The target is an ABM domain-containing protein from Actinomycetota.

Target sequence: MTVVKINAITVPAGQGPELEARFAARFAQGCMGDVDGFLGYELLRPVAGDTRYFVYTRWESDAAFQAWRTDGREAAHCDSSSPQVGTGADLLEFEAIDLAASPAAAAEG

Starting minibinder: SESDRRATVADVFRITDEVFEEYEREHGAGKKAKAKGRKTRADYDALFADMLMSGYSNEMTVAQVRAWLRSQ

All structures and binding outcomes here are computed predictions, not measurements.

What happens to binding in the A49M mutant? Prediction: it likely falls sharply. In the template, the best design so far, the binder's A49 on helix 2 rests against target F23 and R26. With methionine, no reliable complex emerges, suggesting there is little room here.

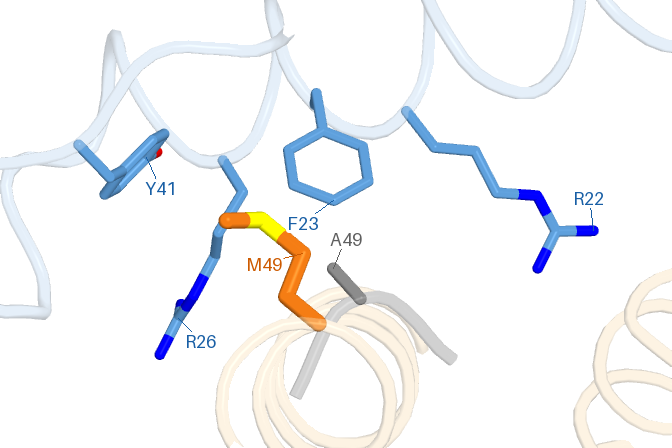
A49M beside target R22, F23, R26 and Y41, with the old side chain gray, the new one orange and target residues blue. Only one of the repeated predictions is pictured each time, with dashes for its possible hydrogen bonds; a bond that most other predictions lack is treated as absent in the text.

Is binding stronger or weaker with L52W/M53I? Prediction: about equal. On helix 2, W52 keeps the backbone hydrogen bond to target N7 and the contact with F23, adding I9. I53 trades target T57 and W68 for F23 and F38. This largely nonpolar patch seems to accept different hydrophobic shapes.

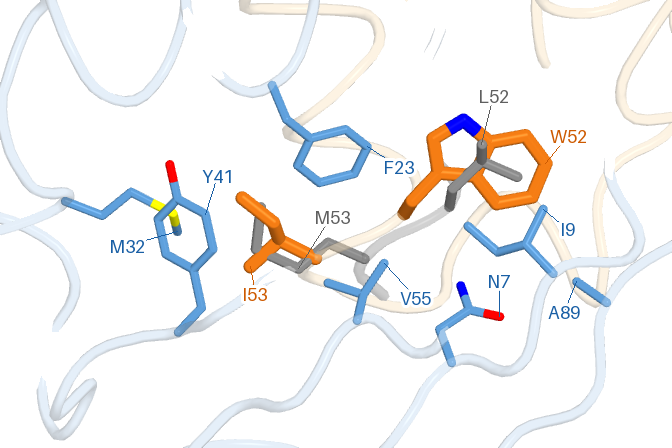
L52W/M53I near target N7, I9, F23, M32, Y41 and V55.

Does F48I/A49L lose or gain affinity? Prediction: it loses a great deal, and the binder cannot be placed reliably. Its F48 normally lies against target L19 and R22. Either change could be responsible, though crowding at 49 would agree with A49M.

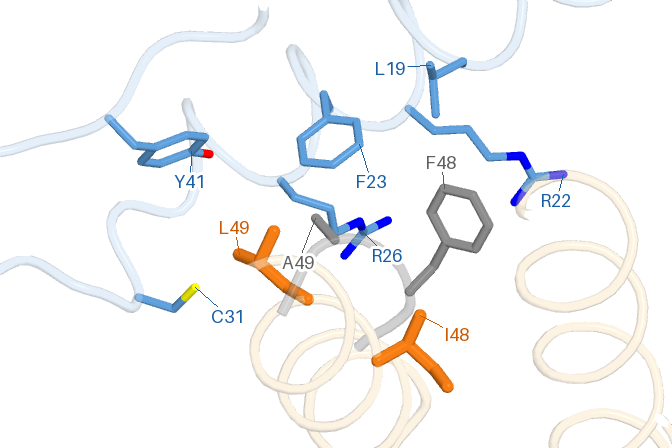
F48I/A49L near target L19, R22, F23 and R26.

Is D43E tighter, looser or the same? Prediction: the same. Either acid on helix 2 only grazes target Q29, so length probably matters little. A new backbone hydrogen bond from binder G55 to target R69 brings no evident benefit.

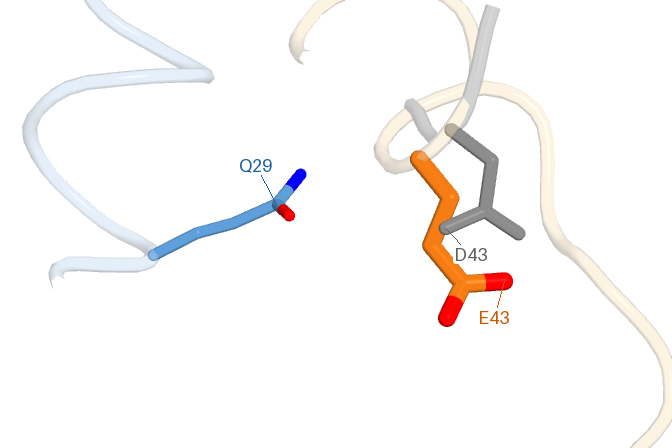
D43E beside target Q29.

Would V9H/D50I lose its grip on the target? Prediction: yes, badly, with no dependable bound arrangement. The template's V9, on helix 1, touches target I9 and T10, while its D50 forms a salt bridge with target R26. A bulkier, polar ring at 9 or the missing charge at 50 could be the cause.

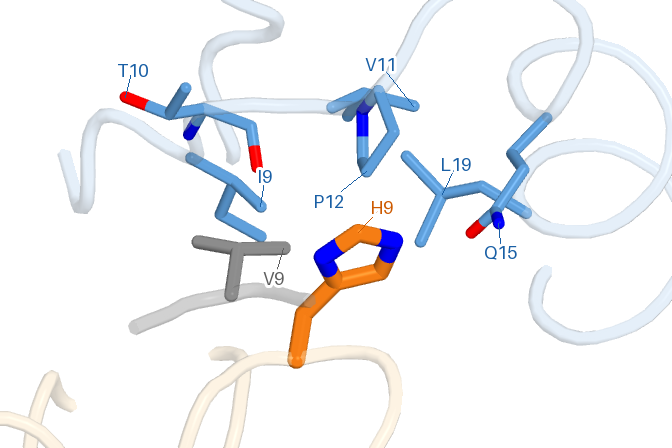
V9H near target I9, T10, V11 and P12.

Should A46G/S57V go into affinity maturation? Prediction: yes, it seems to boost binding, and it becomes the template. On helix 2, glycine only skims target R26 and Q29, where alanine pressed on R26. In the following loop, V57 brushes target N7, while serine had no lasting contact. Such light contacts leave the gain unexplained.

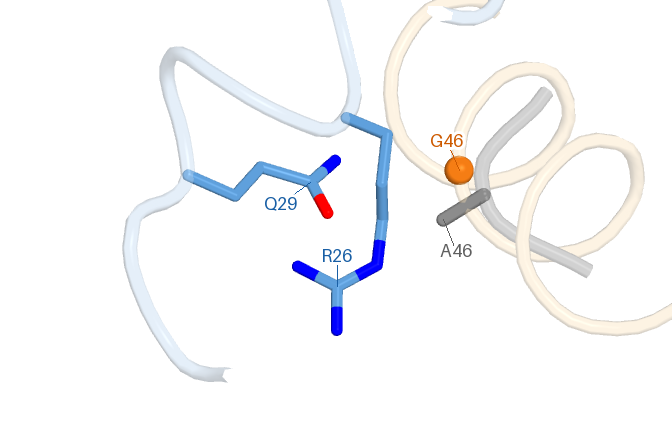
A46G beside target R26 and Q29.

What happens to binding with D17H/A42E? Prediction: it likely drops steeply. On helix 1, histidine gives up D17's salt bridge to target R22, and binder R41 also loses its bridge to target E18. E42 keeps the backbone hydrogen bond to target Q29, so the broken charge pairs are the likelier cause.

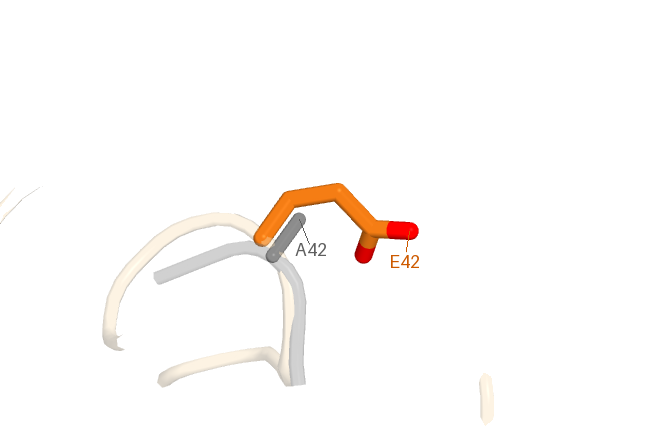
A42E, with no target residue close enough to be drawn.

Stronger or weaker: which word fits F13I/E21A? Prediction: much weaker. The binder's F13 spreads from helix 1 across target P12, Q15, E18, L19 and R22, whereas isoleucine reaches only E18. Binder position 21 has no lasting contact either way, which points toward the missing ring.

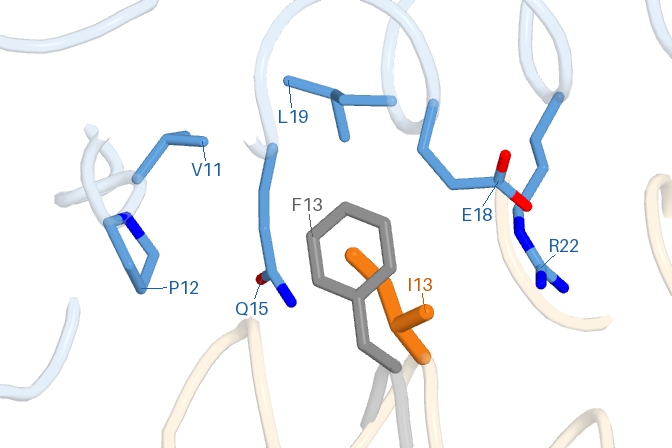
F13I near target P12, Q15, E18, L19 and R22.

Does S54A lose or gain affinity? Prediction: it gains, and is carried forward as the template. At the end of helix 2, alanine keeps serine's contact with target W68 and its backbone hydrogen bond to R69. Binder Y56 now hydrogen-bonds to the backbones of target R69 and R73. A methyl group may suit the aromatic neighbor better than a hydroxyl, helping the next loop settle.

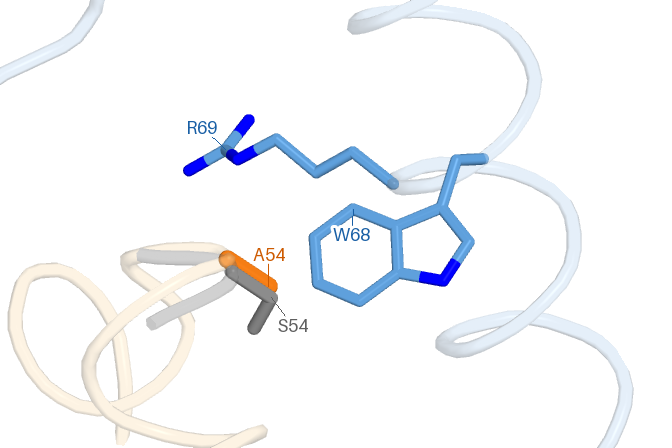
S54A beside target W68 and R69.

What is the verdict on F48Y/Q72L? Prediction: far looser, with no trustworthy complex. The binder's terminal Q72 hardly reaches target G72, so suspicion falls on position 48, where an added hydroxyl may fit poorly against target L19 and R22.

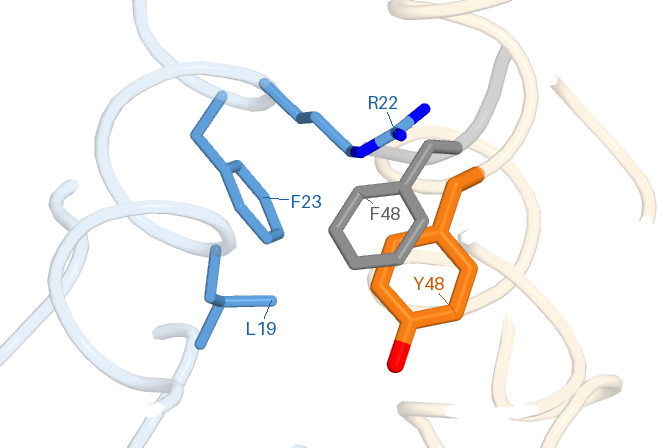
F48Y near target L19, R22 and F23.

Would G46A/L52I loosen the grip? Prediction: no, it stays about the same. A46 leans on target R26 again, and I52 keeps leucine's contacts with target N7, I9 and F23. Unless the changes offset each other, glycine is not essential at 46. The template keeps G46 and L52.

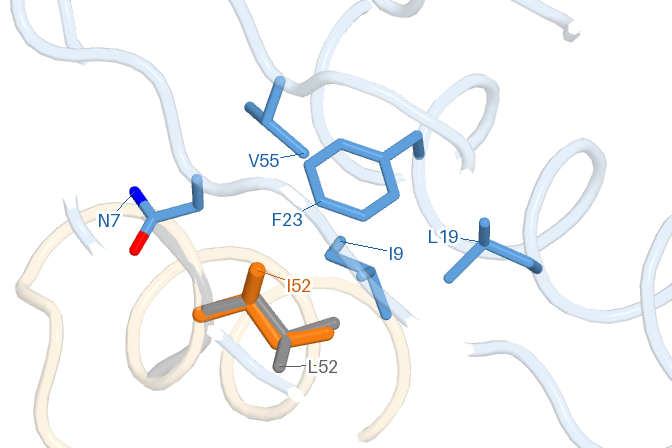
L52I near target N7, I9, L19 and F23.

Is R6A/V57Q worth taking forward? Prediction: yes, binding seems to improve, making this the template. The binder's Q57 hydrogen-bonds to target N7, which valine only brushed, and two amides make natural partners. Loop position 6 shifts from grazing target Q84 and T87 to grazing V85. The new bond is a plausible explanation, though neither change is tested alone.

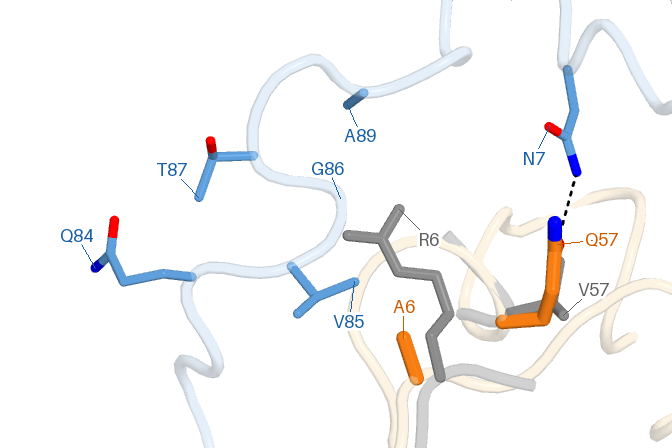
R6A/V57Q near target N7, Q84, V85 and T87.

How does binding respond to D50E/E59Y? Prediction: it likely goes down. E50 preserves the salt bridge to target R26. In the binder's loop, however, Y59 abandons bridges to target R69 and R73 and lies against Q84 and G88, probably a poor exchange for charge pairing.

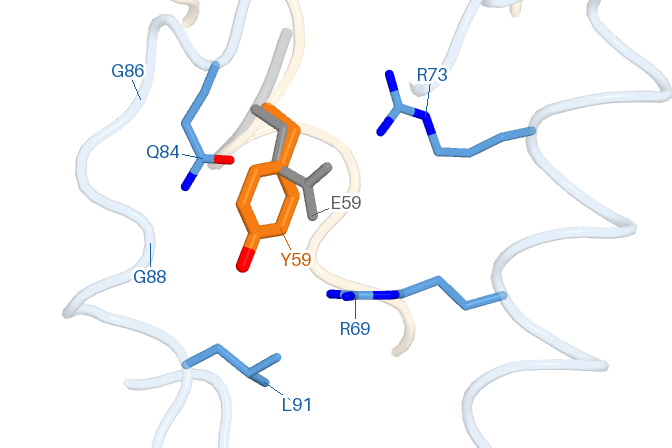
E59Y near target R69, R73, Q84 and G88.

Is R41Q/M53L the stronger or the weaker binder? Prediction: weaker. On helix 2, Q41 loses arginine's salt bridge to target E18, though it also removes a like charge near R22. L53 stays against target M32, Y41 and V55, swapping T57 for W68. The lost bridge looks more costly, but the changes are not separated.

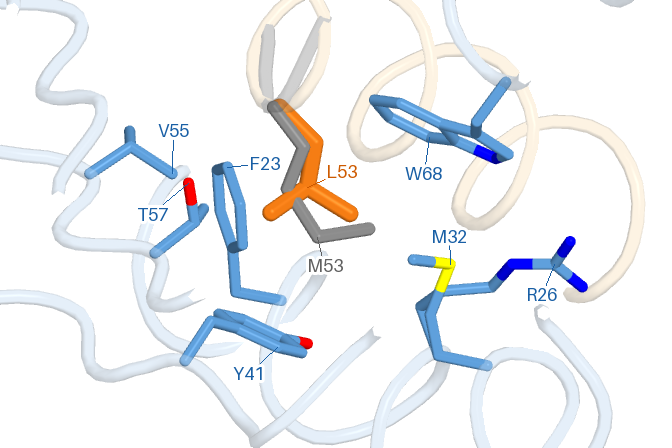
M53L near target M32, Y41, V55, T57 and W68.

Does F48M/D50L gain or lose affinity? Prediction: it loses heavily. M48 still touches target R22 but no longer L19. L50 contacts target R26 and W68 but cannot form a salt bridge. Reduced packing and lost charge pairing may both contribute.

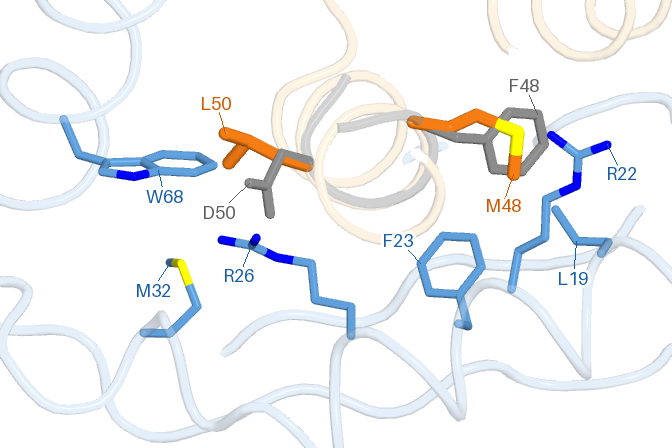
F48M/D50L near target L19, R22, R26 and W68.

Tighter, looser or the same for D43N/A54V? Prediction: much looser. N43 grazes target Q29 as before. V54 still meets target W68, but binder positions 54 and 55 both lose their backbone hydrogen bonds to target R69. The branched side chain may hold the backbone too far away.

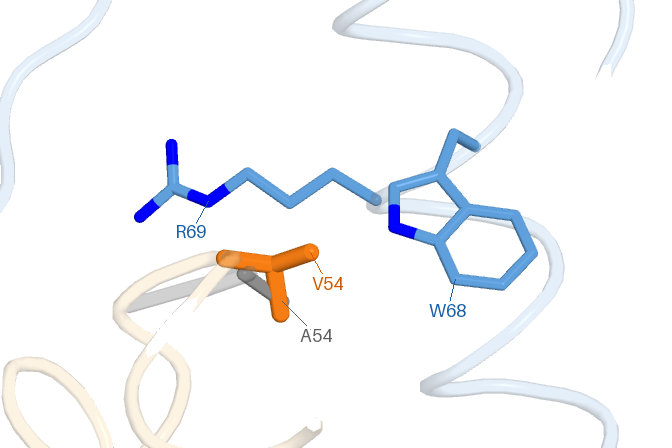
A54V beside target W68 and R69.

Would T16V weaken the binder's hold? Prediction: yes, it would loosen. Both residues on helix 1 make only glancing contact with target R22, so local contacts do not explain this. Elsewhere, binder R41 loses its bridge to target E18 and binder D45 leaves target A25, hinting at an indirect shift.

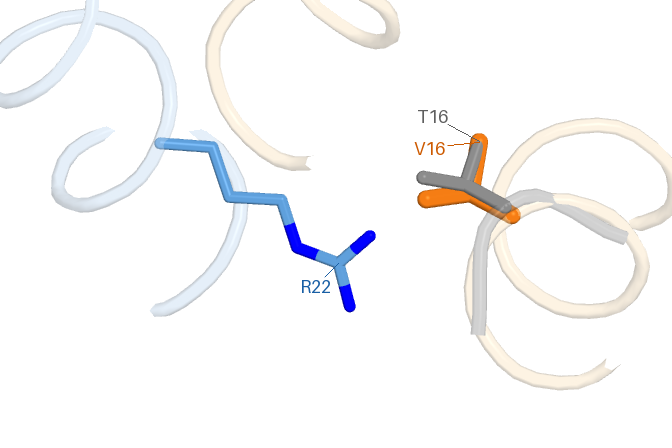
T16V beside target R22.

Does A42L/D50S belong in affinity maturation? Prediction: no, it seems to undermine binding. L42 keeps the backbone hydrogen bond to target Q29, while S50 replaces the salt bridge to target R26 with a hydrogen bond. A neutral hydroxyl is probably a poorer partner for arginine than an acid.

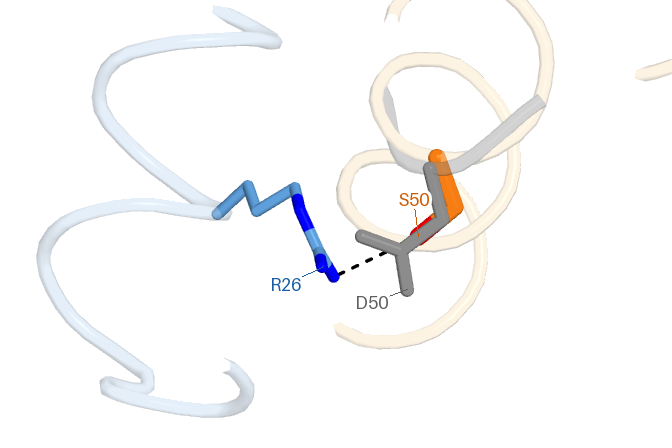
D50S beside target R26.

The best design overall is the R6A/V57Q mutant, which differs from the start by R6A/A46G/S54A/S57Q. It is predicted to bind far better than the start, with a confidently modelled interface.

Final sequence: SESDRAATVADVFRITDEVFEEYEREHGAGKKAKAKGRKTRADYDGLFADMLMAGYQNEMTVAQVRAWLRSQ

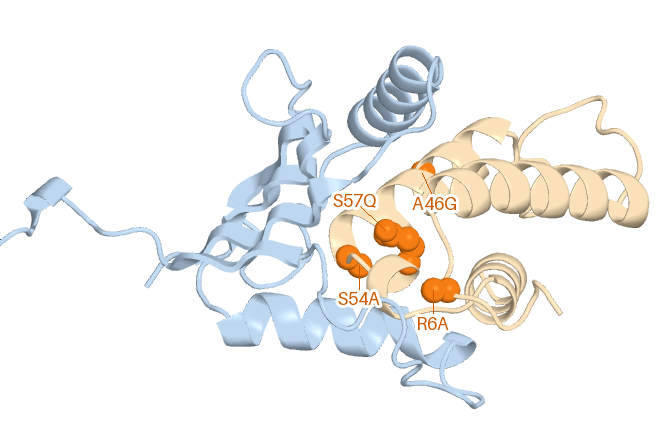
The final complex, with the target pale blue, the binder pale orange and side chains that differ from the start as orange spheres.

The predictions favor a binder with a snug hydrophobic center. Binder F13 and F48 cover target L19 and R22, while V9 meets target I9 and T10. Binder positions 52 and 53 face target F23, M32, Y41 and V55 and accept some hydrophobic variation. Alanine suits binder positions 49, against target F23, and 54, against target W68.

Around that center, the predictions favor matched charges: binder D17 and D45 for target R22, D50 for target R26, E59 for target R69 and R73, and R41 for target E18. In the binder's loop, Q57 and N58 offer hydrogen bonds to target N7, and Y56 to the backbones of target R69 and R73.

They disfavor enlarging binder positions 49 or 54, replacing either phenylalanine, removing those charges, and exchanging T16 for valine. Most of these lessons come from paired changes and remain inferences; the predicted effects of A49M, S54A and T16V stand on single changes.